Interviewer: The target is a BON domain-containing protein from an unclassified Streptomyces, possibly just one domain of it.

Target sequence: MTLYVTVATSVRSAMRNAPAHAARIASLLPGEWTARVASSEGDITLAVRGETVRPEEAREVVTAALEDPALEGWSVRDVRRLTD

Starting minibinder: PTFEELKREFEEIDERLGKDPIMKALLNVVRAFLMILEDPSHSVEAVREAYKFVIKFAKEFGKKNKQFKKEAKKLLKIVRESFKVYLKARGVIN

Designer: Every structure and binding outcome we discuss is a computational prediction, not a measurement.

Interviewer: The first round is H42Y. Is its predicted effect on affinity enhancing, neutral or detrimental?

Designer: Strongly detrimental. The binder's H42, in a loop, rests against the target's P19 and S39 and hydrogen-bonds to the S39 backbone. With tyrosine, the complex has no reliable predicted arrangement. The larger ring may not fit where histidine does. The starting design remains the current lead.

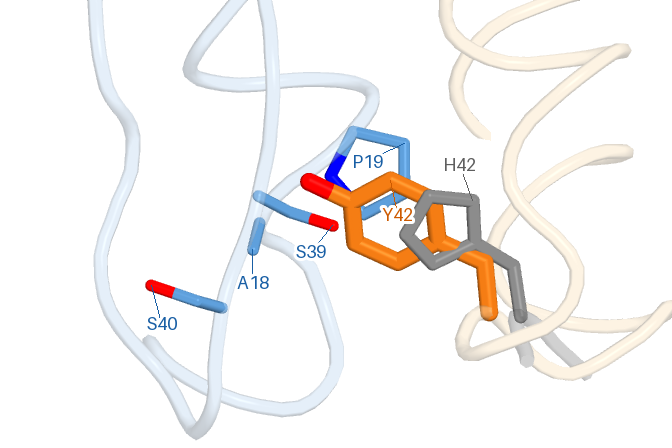
H42Y beside target A18, P19, S39 and S40, with the old side chain gray, the new one orange and target residues blue. Here and below, any dashes link polar atoms that lie close in one sampled model; some don't hold up in repeat predictions, and the text doesn't count them.

Interviewer: Will the target be bound less tightly after D39N?

Designer: No, more tightly, the model predicts. In the same binder loop, D39 only grazes target S39 and S40, whereas asparagine hydrogen-bonds to the S39 backbone. Its amide can donate a hydrogen bond, which a charged aspartate cannot, and that may explain the gain. Binder M35 and H42 also add contacts, though A32 leaves target V37. D39N joins the current lead.

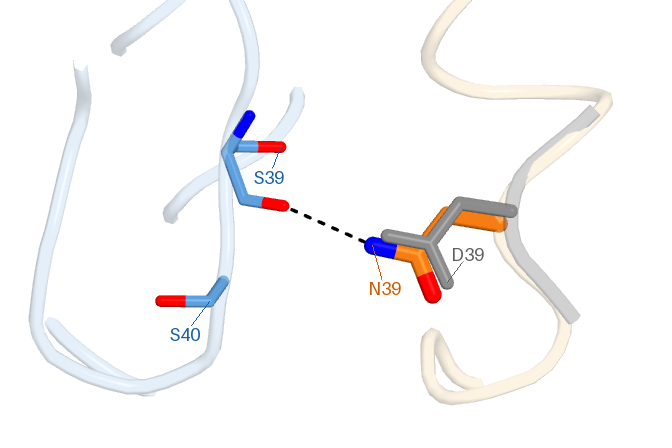
D39N with target S39 and S40.

Interviewer: What is the expected outcome of E49A relative to that lead?

Designer: Binding is likely much impaired, so E49 stays. On the binder's third helix, glutamate and alanine alike hardly reach target N17 and A20. Binder M35 loses its contact with target A38, but the contacts don't explain so large a drop.

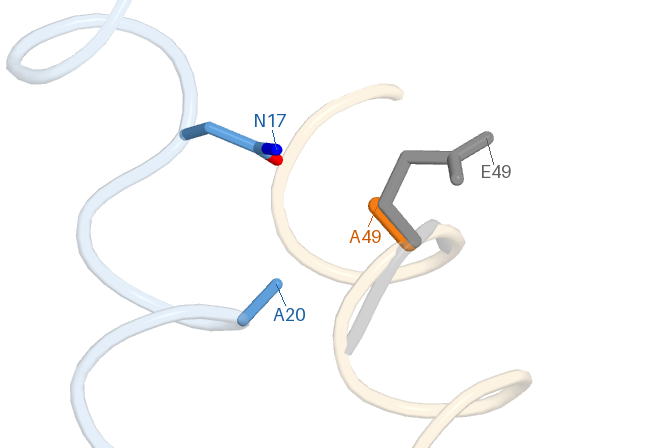
E49A with target N17 and A20.

Interviewer: After V29L, does binding go down?

Designer: Yes, it is predicted to fall sharply. V29, on the binder's second helix, sits against A26 and S27 of the target helix. Leucine touches A23 and S27 instead. Binder A32 regains target V37, while M35 comes away from V37 and A38. The longer side chain may shift how the helices meet, and we keep valine.

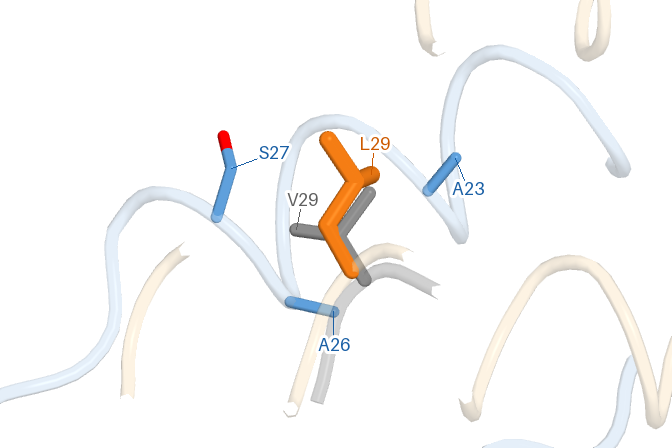
V29L with target A23, A26 and S27.

Interviewer: Predict the consequence of M35D for target engagement.

Designer: Probably stronger engagement. Methionine, on the second helix, lies against target R36, V37 and A38. Aspartate forms a salt bridge with R36 and a hydrogen bond to the V37 backbone, and still touches V37. Binder A32 returns to V37 as V29 leaves target A26. A charged partner seems to suit this arginine-bearing strand better than a hydrophobic one. The current lead now carries D39N and M35D.

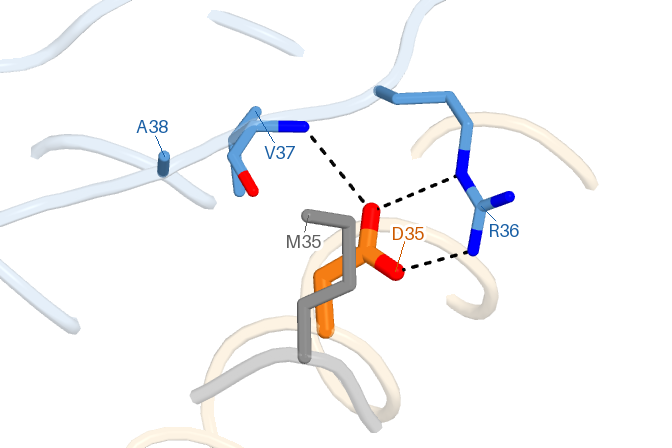
M35D with target R36, V37 and A38.

Interviewer: How would you classify the predicted effect of I36S?

Designer: Detrimental. The binder's I36, next along the helix, packs against target P19, which serine scarcely reaches. Neighboring D35 also loses its packing and backbone hydrogen bond with target V37. A small polar side chain probably leaves the proline ring poorly covered, so isoleucine stays.

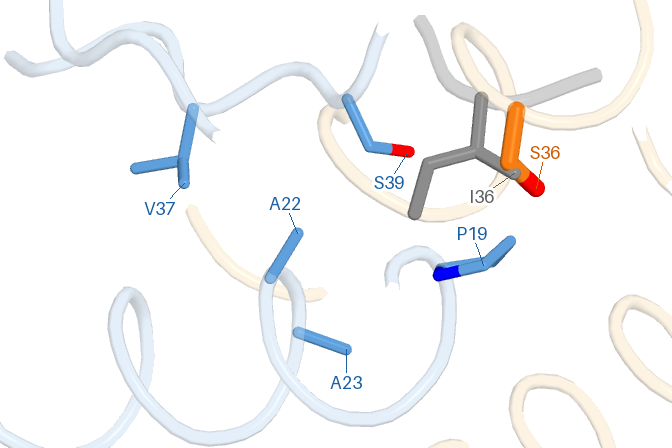
I36S with target P19, A22, A23, V37 and S39.

Interviewer: Does P21V loosen the hold on the target?

Designer: No, the modelled binding is about equally tight. Near the start of the binder's second helix, proline and valine both lean on G31 in a target loop. Either small nonpolar side chain appears to serve, and the current lead keeps proline.

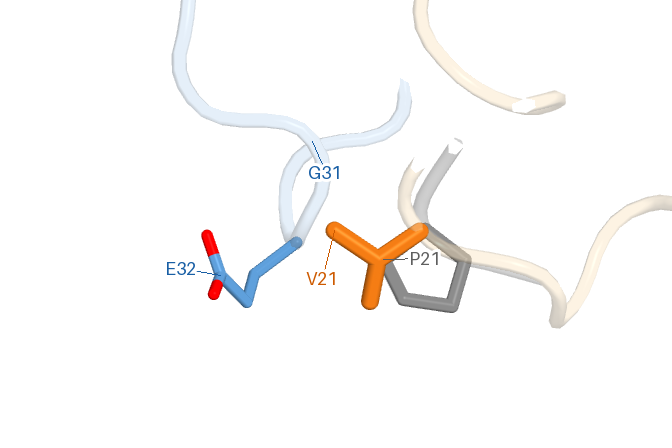
P21V with target G31 and E32.

Interviewer: What do you expect from N28E against the current lead?

Designer: Likely far weaker binding. N28, on the binder's second helix, hydrogen-bonds to the backbone of target W33 and A35 and packs against T34 and A35. The glutamate variant yields no trustworthy pose. Asparagine can both donate and accept hydrogen bonds along a strand edge, while glutamate is longer and only accepts, which plausibly spoils the match. We leave N28 in place.

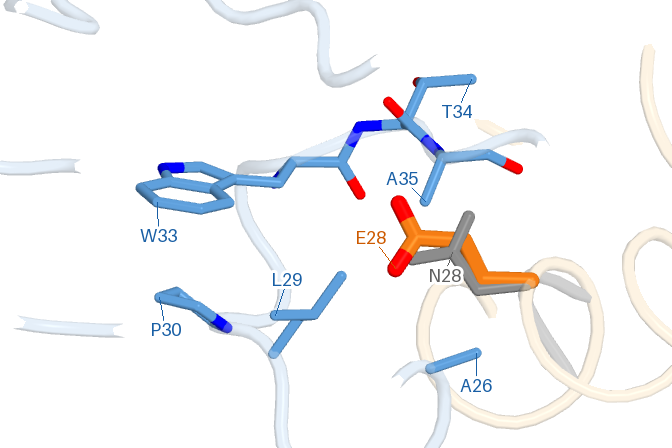
N28E laid onto the earlier design's pose, with target A26, L29, P30, W33, T34 and A35.

Interviewer: And with I36W, does binding drop?

Designer: Yes, steeply, according to the prediction. Tryptophan reaches beyond target P19 to A18, A22, V37 and S40. But binder A32 and D35 stop packing against V37, and H42 loses its hydrogen bond to the target S39 backbone. The big ring seems to gain contacts at its neighbors' expense. Taken with serine, this suggests a site for a medium-sized hydrophobic residue, and I36 stays.

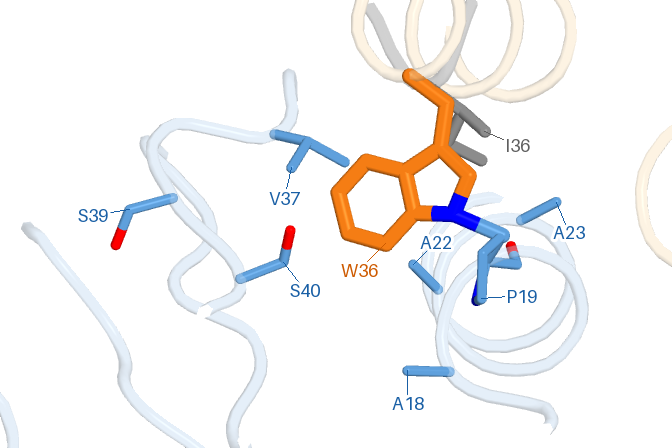
I36W with target A18, P19, A22, A23, V37, S39 and S40.

Interviewer: What does K24H do to engagement?

Designer: It probably weakens it. K24, on the second helix, lies against target G31 and W33. Histidine keeps those contacts and adds hydrogen bonds to the backbone of P30, G31 and W33. However, binder R31 loses its hydrogen bond to the target A35 backbone, and binder F53 leaves target S27. Accommodating the ring may pull the binder out of position elsewhere. The current lead is unchanged.

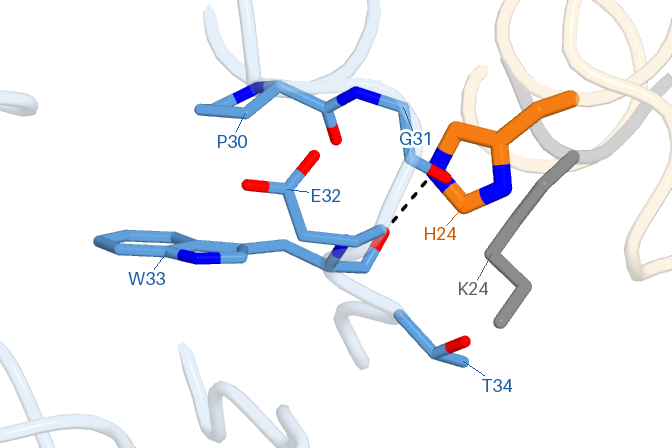
K24H with target P30, G31, E32, W33 and T34.

Interviewer: Is A25R predicted to be enhancing, neutral or detrimental?

Designer: Enhancing. Alanine at this second-helix position makes no consistent contact, and arginine just brushes target S27, L29, P30 and G31. Farther away, binder D35 packs against target R36, and binder N39 and S41 hydrogen-bond to target E41, while A32 leaves V37 and H42 gives up its bonds to target S39. The benefit may come from this resettling, since arginine itself touches so little. A25R enters the current lead alongside D39N and M35D.

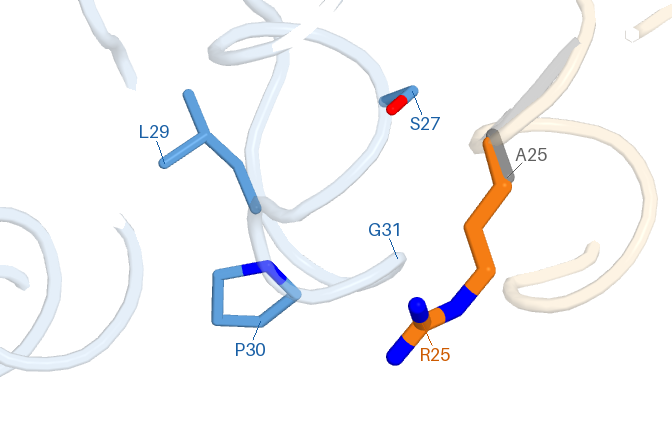
A25R with target S27, L29, P30 and G31.

Interviewer: Will the target be held less tightly after K24G?

Designer: No, about as tightly in the model. In the current lead, K24 touches target G31 and hydrogen-bonds to T34, while glycine only skims G31. Other contacts trade off: binder A32 regains target V37, for example, and D35 stops packing against R36. Lysine therefore looks dispensable, which suggests that histidine's cost comes from what it introduces. With no gain, K24 stays.

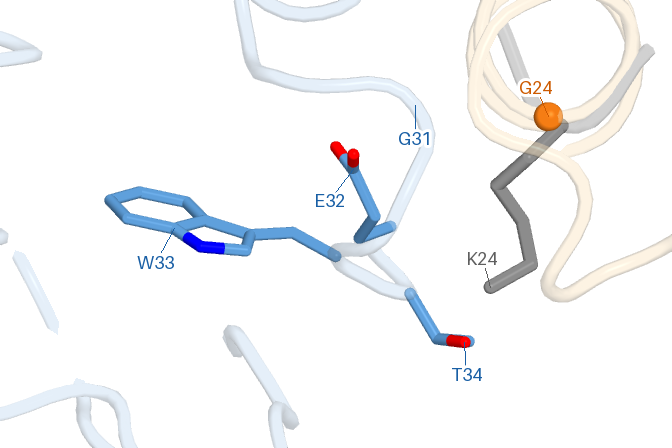
K24G with target G31, E32, W33 and T34.

Interviewer: Give the expected outcome of D35Q relative to the current lead.

Designer: Likely impaired. Glutamine still touches target R36 and hydrogen-bonds to the V37 backbone, but the salt bridge and the packing against V37 are gone. Binder N39 and S41 also lose their bonds to target E41. Aspartate is predicted to beat both methionine and glutamine, pointing to the value of a short, negative side chain beside R36. We keep it.

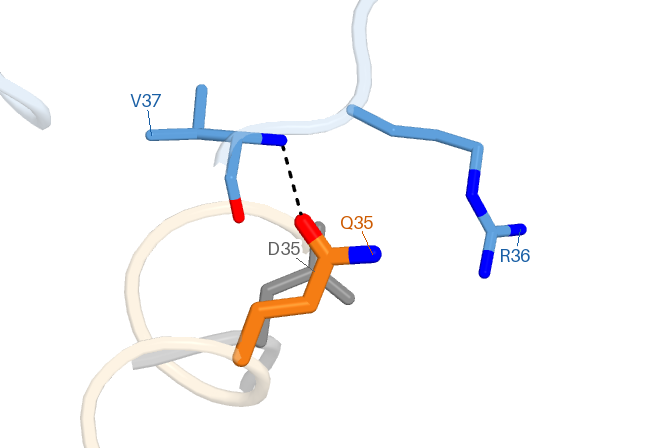
D35Q with target R36 and V37.

Interviewer: After R25K, does binding decline?

Designer: No, it is predicted to stay about level. Lysine replaces arginine's glancing contacts with a hydrogen bond to the backbone of target L29. Either long, positive side chain seems acceptable beside this loop, and the current lead retains arginine.

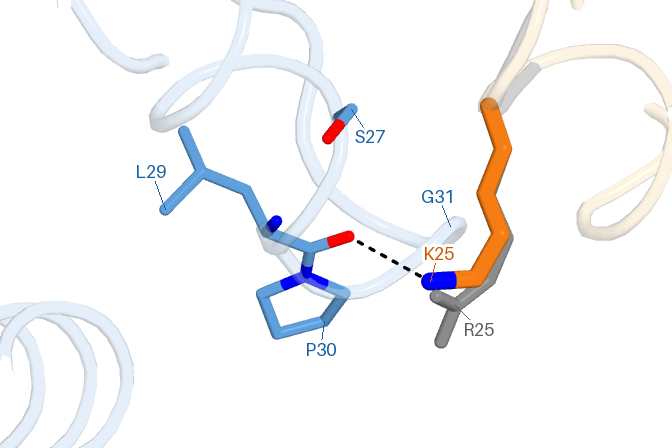
R25K with target S27, L29, P30 and G31.

Interviewer: Predict how R31D affects engagement.

Designer: Probably weaker engagement. R31, on the binder's second helix, hydrogen-bonds to the target A35 backbone and lies against target R36 despite their like charges. Aspartate makes a salt bridge with R36 but gives up that backbone bond. Binder K24 and N28 also lose contacts with target T34, and D35 no longer packs against R36. Holding the strand's backbone appears to matter more here than matching charges, so R31 stays.

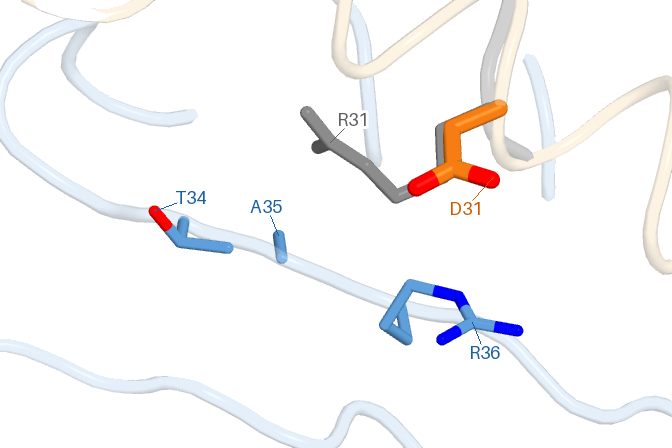
R31D with target T34, A35 and R36.

Interviewer: Which way does the prediction classify N28P?

Designer: Strongly detrimental. Proline merely grazes target A26, and asparagine's bonds to the backbone of W33 and A35 vanish. Binder R31 loses its bond to A35 too, as does K24 with T34. Proline has no hydrogen-bonding side chain and can distort a helix. Like glutamate, it suggests that this position depends on asparagine's short amide, and we discard it.

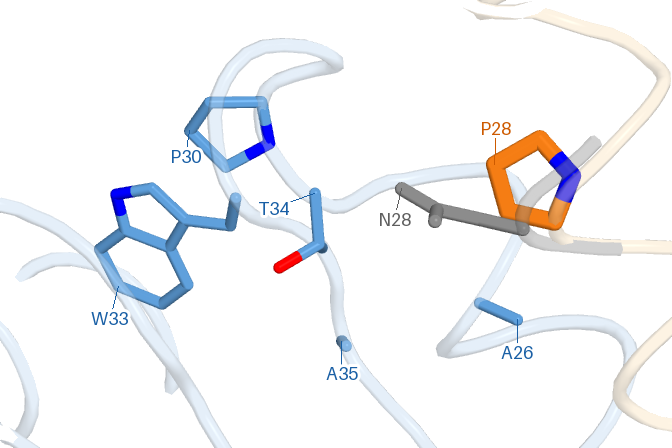
N28P with target A26, P30, W33, T34 and A35.

Interviewer: Which design is best overall?

Designer: The one carrying A25R, M35D and D39N. It is predicted to bind far better than the start, with a confidently modelled interface.

Final sequence: PTFEELKREFEEIDERLGKDPIMKRLLNVVRAFLDILENPSHSVEAVREAYKFVIKFAKEFGKKNKQFKKEAKKLLKIVRESFKVYLKARGVIN

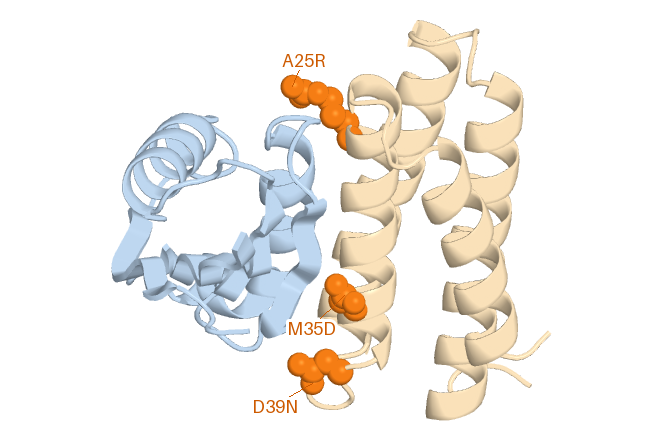
The whole final complex, with the target pale blue, the binder pale orange and side chains that differ from the start as orange spheres.

Interviewer: What does this target want from a binder?

Designer: The predictions favor polar side chains that grip the backbone of the target's W33 to V37 stretch: asparagine at binder position 28, arginine at 31, and aspartate at 35, which also pairs with target R36. At the target's S40 and E41 loop, they favor hydrogen bonding from binder N39, S41 and H42.

Against the target helix, they favor nonpolar residues of the right size, with binder V29 on S27 and I36 on P19. Binder A46, A50, F53 and F57 also cover that helix, though no round varies them. Position 25 does well with arginine or lysine, position 21 tolerates valine, and 24 tolerates glycine.

The predictions disfavor extra bulk at 29, 36 and 42, serine at 36, histidine at 24, glutamate or proline at 28, and a neutral residue at 35. They also disfavor alanine at 49, even though E49 hardly touches the target. Above all, avoid gaining a local contact at the cost of the backbone hydrogen bonds around it.